A lysine on one of the target's helices stands out at this site, because the starting binder meets it with two hydrophobic side chains and an acidic one. The target is a tRNA-intron lyase from the hookworm family Ancylostomatidae, and the binder is a nanobody.

Target: MPCTRDHRARNIVFHDLWRKGYYLTSGEQYGCAYLVYEGIPGEVHAKYLLDFVMDDEEASMINIISLVRVATQVKKELLLAVVASDSSHPHYISFNRFRPYSKEYE

Starting nanobody: EVQLVESGGGLVQPGGSLRLSCAASGSTSGINLRAWYRQAPGKGRELVAGIFSSGSTRYADSVKGRFTISRDNAKNTLYLQMNSLRPEDTAVYYCAFIDLRGYVGGDYEYWGQGTLVTVSS

Modelled complex:
């Protein structure tokens, strides 16, 4: 199962975002782990696409590039979660503020 | 850096009301969520109510219809109106301002010191 090696990280991030009041659904249709909502899914649009950094640096960069494209197309912010192997404290990296895209920064 | 100071806690009879305030100082740009949490003795901290920068609100099921979260952006203050209080609402209430993304080397979550609410006959 491709998610088993990230099972701990997924549980940590799910719990962290749940305790902060977010709703999460599967992001599979966008090629990411979760869609993140500030309200009930179906009543509001997802706020973020969320995925995890990968162990393999090259695979992680390919995934990031793909997700930046998807997030741009659907006009959503991309978050990458980082969970160190010896920590239960996730960090989130946003690509919306400094994202290089076709127009100048707003 | 954000500093948070809660006020408005106290002792109240069941069925009573209290209004909590959380005054924020410092820059709050980048804050995604402004929320009230509570922690009863021997229990974990739980989300009571939150208001996202989008304006969307969240409430714990146990407080829906009784508690109302609001904010005054000009005063940089978060409020929690608590009505129809029950003994089960007894807890230390904490204000939290959360920047989900954080900044490298900085804090992601800013917390107040807490204010005690006791609901007792």
């Amino acid at each position: 199962m491709p998610c088993t090696r990230d099972h701990r990280a997924r549980n940590i991030v799910f719990h962290d975002l749940w305790r902060k009041g977010y709703y999460l659904t599967s992001g599979e249709q966008y090629g990411c782990a979760y869609l993140v909502y500030e309200g009930i899914p179906g009543e509001v649009h997802a706020k973020y696409l969320l995925d995890f950094v990968m162990d393999d640096e090259e695979a992680s960069m390919i995934n990031i590039i793909s997700l930046v494209r998807v997030a741009t197309q659907v006009k959503k912010e991309l978050l990458l979660a980082v969970v160190a192997s010896d920590s239960s404290h996730p960090h989130y990296i946003s690509f919306n503020r400094f994202r290089p895209y076709s127009k100048e920064y707003e | 850096e954000v500093q948070l100071v809660e006020s408005g806690g106290g002792l109240v009879q069941p069925g009573g009301s209290l209004r909590l305030s959380c005054a924020a100082s410092g820059s709050t740009s980048g804050i995604n969520l402004r929320a009230w949490y509570r922690q009863a003795p021997g229990k974990g901290r739980e989300l009571v109510a939150g208001i996202f920068s989008s304006g969307s609100t969240r409430y714990a099921d146990s407080v829906k219809g009784r508690f109302t979260i609001s904010r005054d952006n000009a005063k940089n203050t978060l409020y929690l109106q608590m009505n129809s209080l029950r003994p089960e609402d007894t807890a230390v209430y904490y204000c939290a301002f959360i920047d989900l993304r954080g900044y490298v080397g900085g804090d992601y979550e800013y917390w107040g010191q807490g204010t005690l609410v006791t609901v007792s006959s």

Numbering runs sequentially along each chain and follows no antibody scheme, so that lysine is the target's Lys20. Every structure and outcome here is computed, with effects judged by comparing predicted interfaces, and nothing is measured. Each mutant is made from, and compared with, the best design so far, called the template. Mutations always refer to the binder.

## Mutant 1: CDR1 and CDR3

We begin with Gly30Thr + Leu33Phe + Leu100Phe. In CDR1, Gly30 has no steady contact and Leu33 rests on the target's Lys20. In CDR3, Leu100 sits against the target's Leu17, Tyr22, Tyr48 and Tyr92. With these mutations, the binder is predicted to hold the target far less firmly.

Thr30 stays free, Phe33 keeps Lys20, and Phe100 additionally reaches the target's Lys20 and Leu79. However, the binder shifts, its Arg101 loses a salt bridge to the target's Glu77, and its Tyr108 leaves the target's His91. The extra bulk may be displacing useful neighbours.

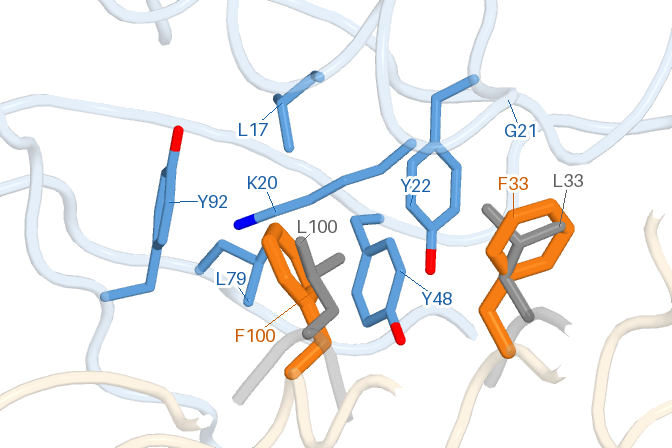
Leu100Phe and Leu33Phe near the target's Leu17, Lys20, Tyr22 and Tyr48, with old side chains gray, new ones orange and target residues blue. Dashes in these pictures mark polar contacts in a single prediction; the text follows the consensus of the predictions, so the two can differ.

## Mutant 2: Exchanging ring and branch

Next comes Phe52Leu + Leu100Phe. Phe52, in CDR2, lies on the target's Gly21, Tyr22 and Glu38, while Leu100 occupies its largely aromatic patch. The predicted effect on binding is a large reduction.

No reliable bound structure emerges, so there are no new contacts to read. Glycine leaves the target's backbone exposed, and a flat ring may cover it better than leucine does, although Phe100 could also be responsible.

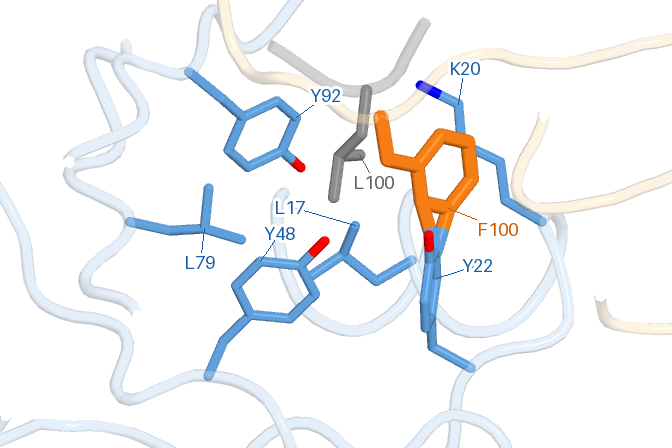
Leu100Phe beside the target's Leu17, Tyr22, Tyr48 and Tyr92.

## Mutant 3: Polar rings in CDR2

Phe52Tyr + Ser56His adds a hydroxyl to the ring over the target's Gly21 and replaces a serine that only grazes the target's Glu38. If the binder undergoes these mutations, its complex is expected to form less readily.

Tyr52 keeps the old packing and hydrogen-bonds to the backbone of the target's Lys20 and Gly21, while His56 lies against its Glu38 and Val44. The binder's Ser53 and the backbone of its Ser54 gain hydrogen bonds to Glu38. Yet the pose moves and Tyr108 loses the target's His91, so the local gains may come at the expense of the overall fit.

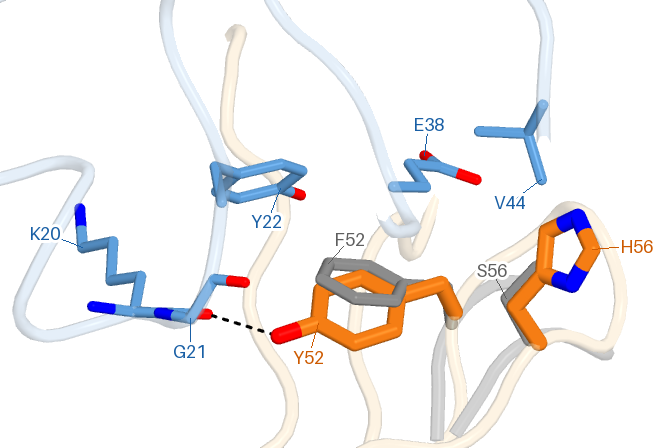
Phe52Tyr and Ser56His with the target's Lys20, Gly21, Glu38 and Val44.

## Mutant 4: Around the lysine

In Thr28Ile + Leu33Pro + Ile98Gly, the CDR1 threonine has no steady partner, whereas Leu33 and CDR3's Ile98 both press on the target's Lys20. Afterwards, the modelled binder holds on much more loosely than the template does.

Its position is uncertain. Lysine has a long hydrocarbon stem, and these mutations probably strip away its cover. Proline and glycine may also disturb the loops.

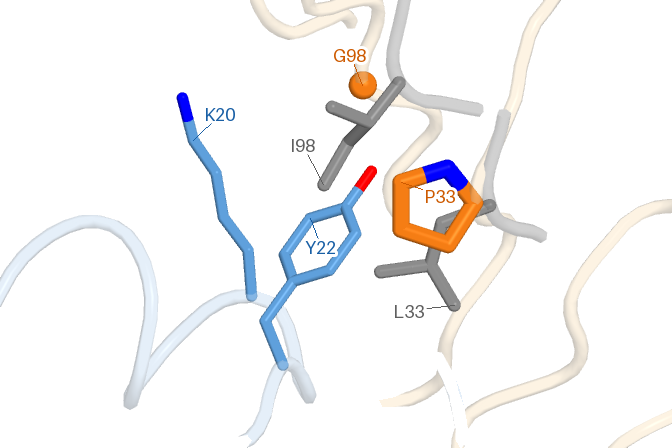
Leu33Pro and Ile98Gly near the target's Lys20 and Tyr22.

## Mutant 5: Two aspartates and a proline

Asn32Asp + Ile98Pro + Glu109Asp alters CDR1's hydrogen bond to the target's Tyr48 and Ile98's contact with Lys20. It also shortens the CDR3 glutamate that forms salt bridges with the target's Arg19 and Lys20, close to its acidic Asp16. With this set, the predicted hold is far weaker.

The complex cannot be placed with confidence. Aspartate at 109 may fall short of the basic pair, or proline may distort the base of CDR3.

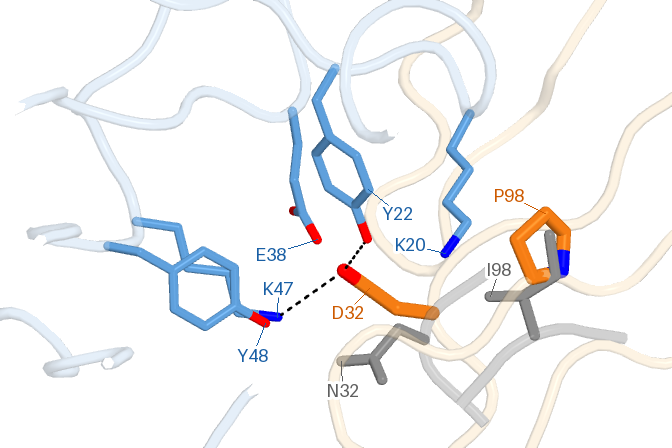
Asn32Asp and Ile98Pro with the target's Lys20, Tyr22 and Tyr48.

## Mutant 6: Two arginines and a proline

Phe52Arg + Ile98Pro + Leu100Arg replaces the hydrophobic residues lying on the target's Gly21, its Lys20 and its tyrosine patch, respectively. These mutations reduce computed binding sharply.

No convincing pose results. Although the target's Glu38 offers a nearby negative charge, placing arginines on surfaces previously covered by hydrocarbon is probably costly, and the proline may add to the loss.

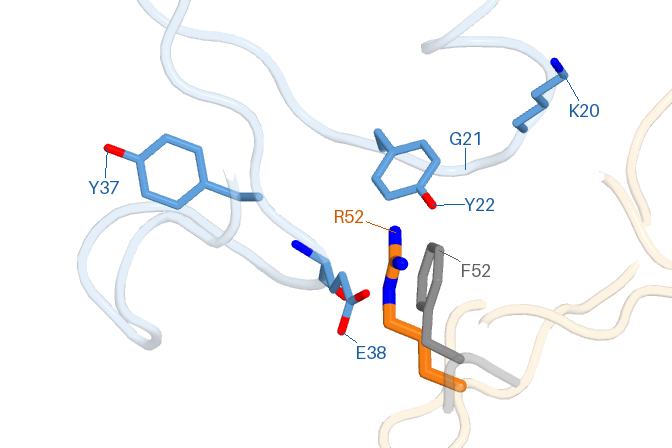
Phe52Arg, overlaid on the template's pose, near the target's Gly21, Tyr22 and Glu38.

## Mutant 7: Aromatics in CDR2

Consider Gly30Pro + Phe52Trp + Arg58Phe. Gly30 has no steady contact, and Phe52 covers the target's Gly21. Arg58, also in CDR2, hydrogen-bonds to that glycine's backbone and lies against it and the target's Tyr23. This complex is predicted to form far less readily.

The arrangement is unresolved. Phenylalanine cannot donate arginine's hydrogen bond, and tryptophan may be too large, but neither effect is separable from the proline's.

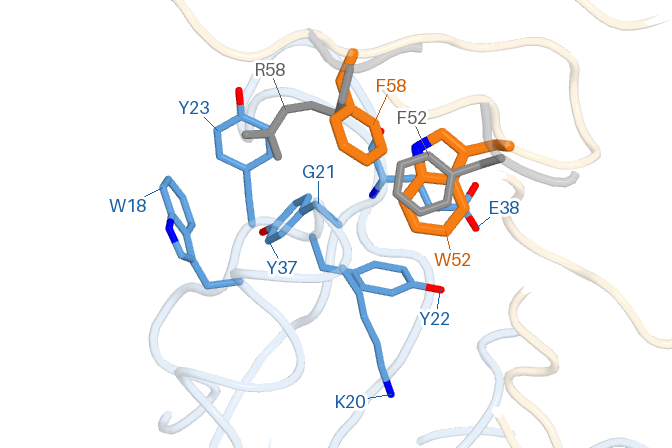
Phe52Trp and Arg58Phe, overlaid on the template's pose, around the target's Gly21, Tyr22 and Tyr23.

## Mutant 8: CDR1 and CDR2

Asn32Asp + Leu33Ile + Ser56Phe changes the residues that hydrogen-bond to the target's Tyr48, rest on its Lys20 and brush its Glu38, respectively. After these mutations, the binder is expected to hold on more tightly than the template does.

Asp32 gives up the hydrogen bond and only skims the target's Tyr22 and Tyr48. Ile33 keeps Lys20 and adds Tyr22, while Phe56 lies on Glu38 and Val44. Broader hydrophobic packing is a plausible cause, though His56 reached the same pair in a weaker mutant and no mutation is tested alone. All three are carried forward as the new template.

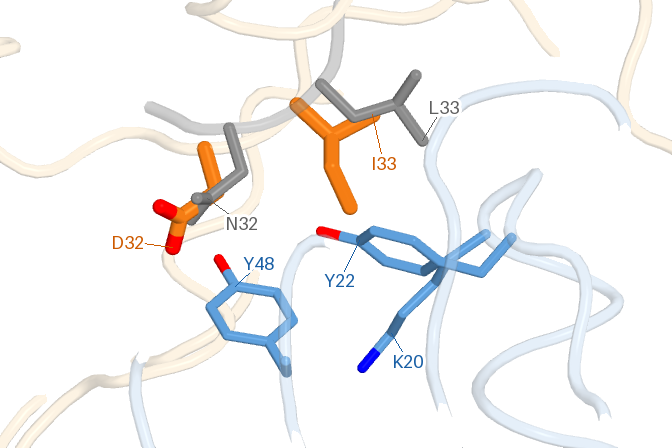
Leu33Ile and Asn32Asp beside the target's Lys20, Tyr22 and Tyr48.

## Mutant 9: Moving charges

Thr28Lys + Phe56Arg + Glu109Trp changes a free threonine, the ring on the target's Glu38 and Val44, and the acid paired with its Arg19 and Lys20. With these mutations, the modelled grip is much less firm.

There is no trustworthy pose. Tryptophan cannot form the salt bridges, and arginine may replace the ring poorly, so the loss could come from either side of the interface.

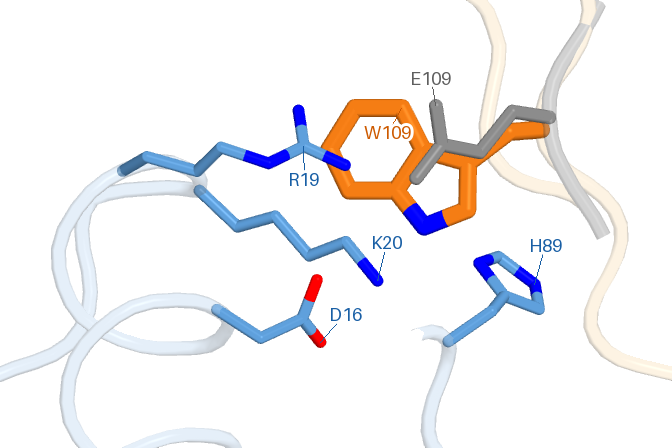
Glu109Trp, overlaid on the template's pose, near the target's Asp16, Arg19 and Lys20.

## Mutant 10: Serine and aspartate

In Asp32Ser + Ser54Asp, the old aspartate lightly touches the target's Tyr22 and Tyr48, and the old CDR2 serine hydrogen-bonds to its Glu38. Predicted binding falls steeply.

The binder adopts a different pose, with Ser32 hydrogen-bonded to the target's Asn11 and Asp54 just brushing its His15. In the template's pose, Asp54 would face Glu38, so repulsion is a likely contributor.

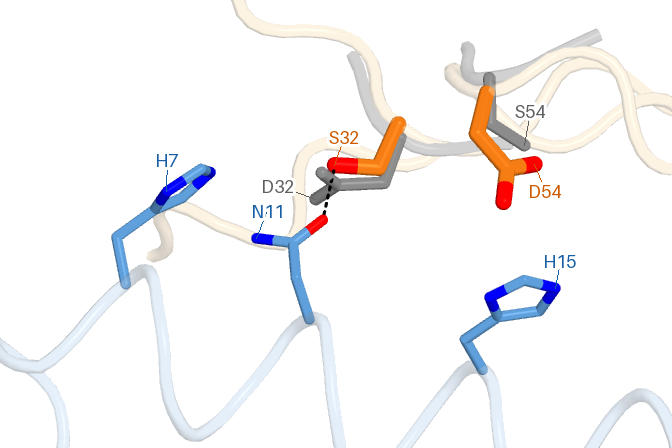
Ser54Asp and Asp32Ser, with the old binder overlaid on the new pose, near the target's His7, Asn11 and His15.

## Mutant 11: Neighbouring serines

Ser53Thr + Ser54Tyr enlarges two CDR2 residues, the first without a steady partner and the second bonded to the target's Glu38. The resulting complex is expected to form much less readily.

Its geometry is uncertain. Tyrosine retains a hydroxyl but carries it much farther out, probably beyond where Glu38 can use it. Threonine's share is unknown.

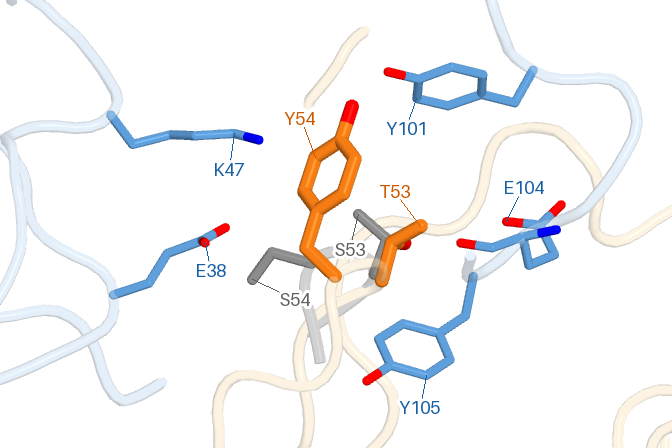
Ser54Tyr and Ser53Thr, overlaid on the template's pose, near the target's Glu38, Lys47 and Tyr101.

## Mutant 12: CDR3 tyrosines

Tyr103Trp + Tyr108Asp replaces one tyrosine with no steady contact and another that packs against and hydrogen-bonds to the target's His91. Afterwards, the binder is predicted to hold on more tightly than the template does.

Trp103 also stays clear of the target, while Asp108 hydrogen-bonds to the target's His89 instead. A small carboxylate may suit this histidine-bearing edge, or tryptophan may influence the loop's shape. The contacts alone do not explain the gain. Both mutations join the template.

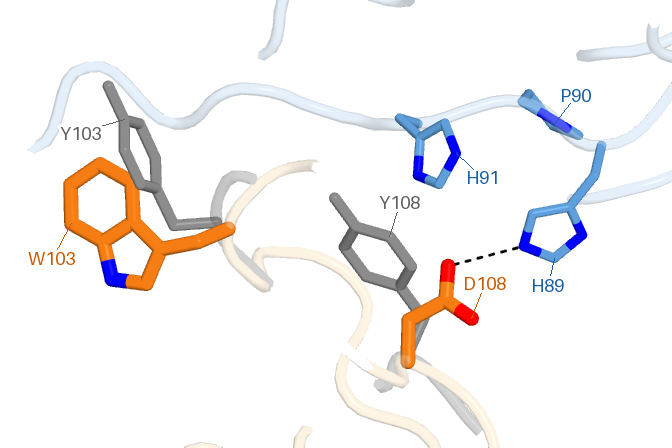
Tyr108Asp and Tyr103Trp with the target's His89, Pro90 and His91.

## Mutant 13: CDR2 and CDR3

Phe52Ile + Asp108Gln changes the ring on the target's Gly21, Tyr22 and Glu38, and the acid bonded to its His89. With this pair, the computed hold is far less firm.

No dependable pose appears. Every replacement of Phe52 has accompanied a loss, suggesting a close fit to this particular ring, though each came with other mutations, here the removal of a charge.

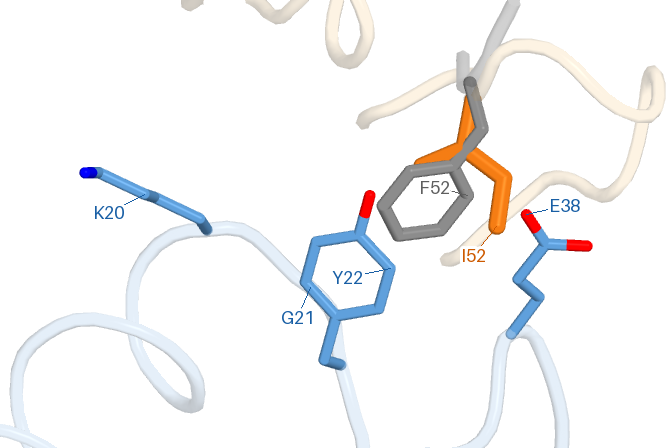
Phe52Ile beside the target's Gly21, Tyr22 and Glu38.

## Mutant 14: Across all three loops

Asp32Asn + Phe56Asp + Ile98Gly restores the original residue near the target's Tyr48 and removes the side chains packed on its Glu38, Val44 and Lys20. This combination greatly reduces predicted binding.

The binder has no well-defined position. Asn32 was compatible with the starting pose, so suspicion falls on an acid beside Glu38 and the loss of Ile98's cover.

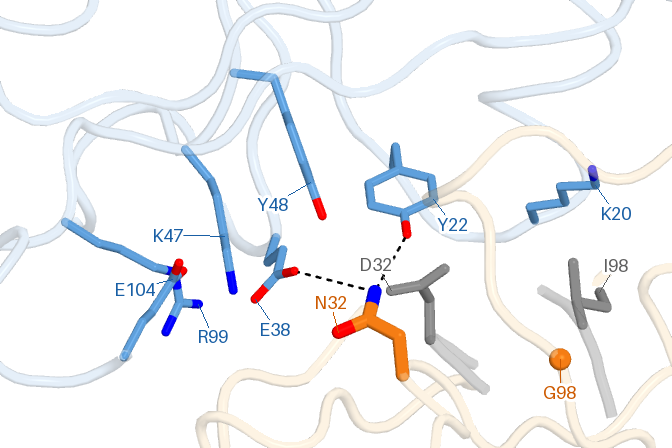
Asp32Asn and Ile98Gly near the target's Lys20, Tyr22 and Tyr48.

## Mutant 15: Relocating a phenylalanine

Phe56Ser + Leu100Phe removes the ring from the target's Glu38 and Val44 and enlarges the residue against its Leu17 and three tyrosines. This complex is predicted to form far less readily.

Ser56 only grazes Glu38. Phe100 keeps leucine's partners and adds the target's Leu79, but the pose shifts and the binder's Arg101 loses Glu77, Leu79 and Ser94. The same salt bridge broke in mutant 1, suggesting that Phe100 crowds its neighbour.

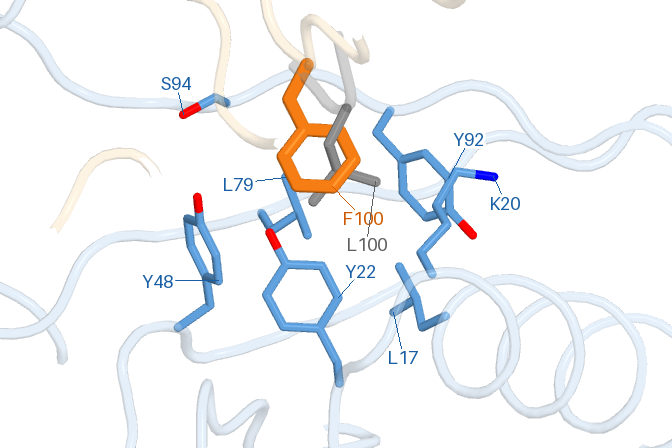
Leu100Phe among the target's Tyr22, Tyr48, Leu79, Tyr92 and Ser94.

## Mutant 16: Along CDR2

In Phe52Leu + Gly55Asp + Arg58Tyr, Phe52 covers the target's Gly21 and Gly55 has no steady contact. Arg58 packs on and hydrogen-bonds to both the target's Gly21 and its Tyr23. After these mutations, the modelled binder holds on far more loosely than the template does.

No pose is convincing. As in mutant 7, both residues over Gly21 change together, probably spoiling their fit, and losing a glycine may also strain the loop.

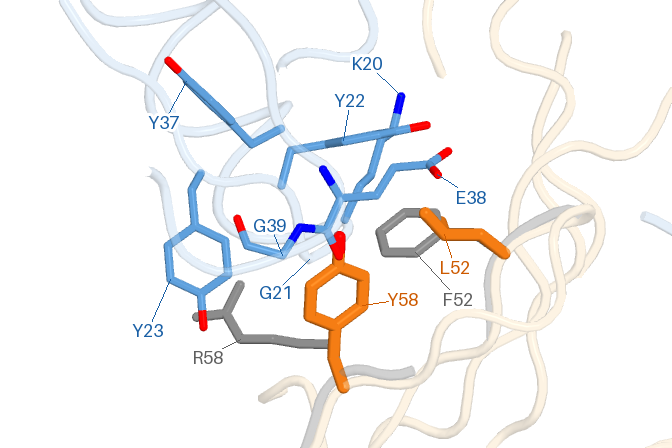
Arg58Tyr and Phe52Leu, overlaid on the template's pose, near the target's Gly21, Tyr22 and Tyr23.

## What the target asks of a binder

The best design is mutant 12, which carries Asn32Asp + Leu33Ile + Ser56Phe + Tyr103Trp + Tyr108Asp. It is predicted to bind better than the starting nanobody, with a confidently modelled interface.

Final nanobody: EVQLVESGGGLVQPGGSLRLSCAASGSTSGIDIRAWYRQAPGKGRELVAGIFSSGFTRYADSVKGRFTISRDNAKNTLYLQMNSLRPEDTAVYYCAFIDLRGWVGGDDEYWGQGTLVTVSS

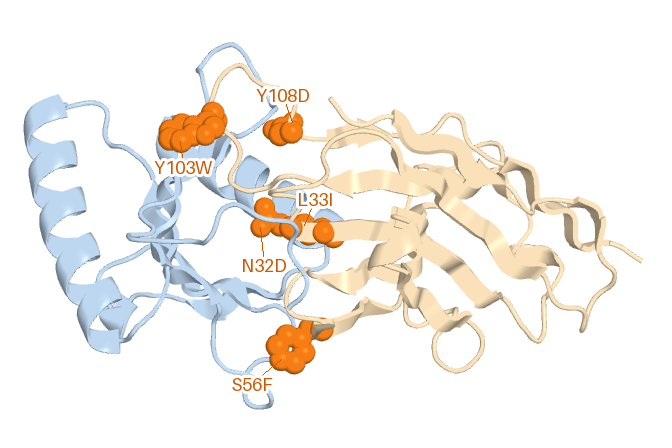
The final complex, with the target pale blue, the binder pale orange and the side chains that differ from the start as orange spheres.

The predictions favor hydrophobic cover over the target's Lys20, Gly21 and Tyr22, supplied by the binder's Ile33, Ile98 and Phe52. They favor leucine at binder position 100 against the target's Leu17, Tyr22, Tyr48 and Tyr92, and phenylalanine at 56 over its Glu38 and Val44.

Around this core, the favored design sets polar partners: Glu109 for the target's Arg19 and Lys20, Arg101 for Glu77, a small Ser54 for Glu38, and Asp108 for His89. The binder's Arg58, framework Tyr37 and Ser29 hydrogen-bond to the target's backbone at Gly21, Arg19 and Ser102, respectively.

Because mutations always come in groups, these preferences remain inferences. The predictions argue against replacing Phe52 or Arg58, enlarging Leu100, putting glycine or proline at 98, losing Glu109, or placing an acid beside the target's Glu38. They also disfavor extra contacts that come with a shifted pose and broken bonds elsewhere.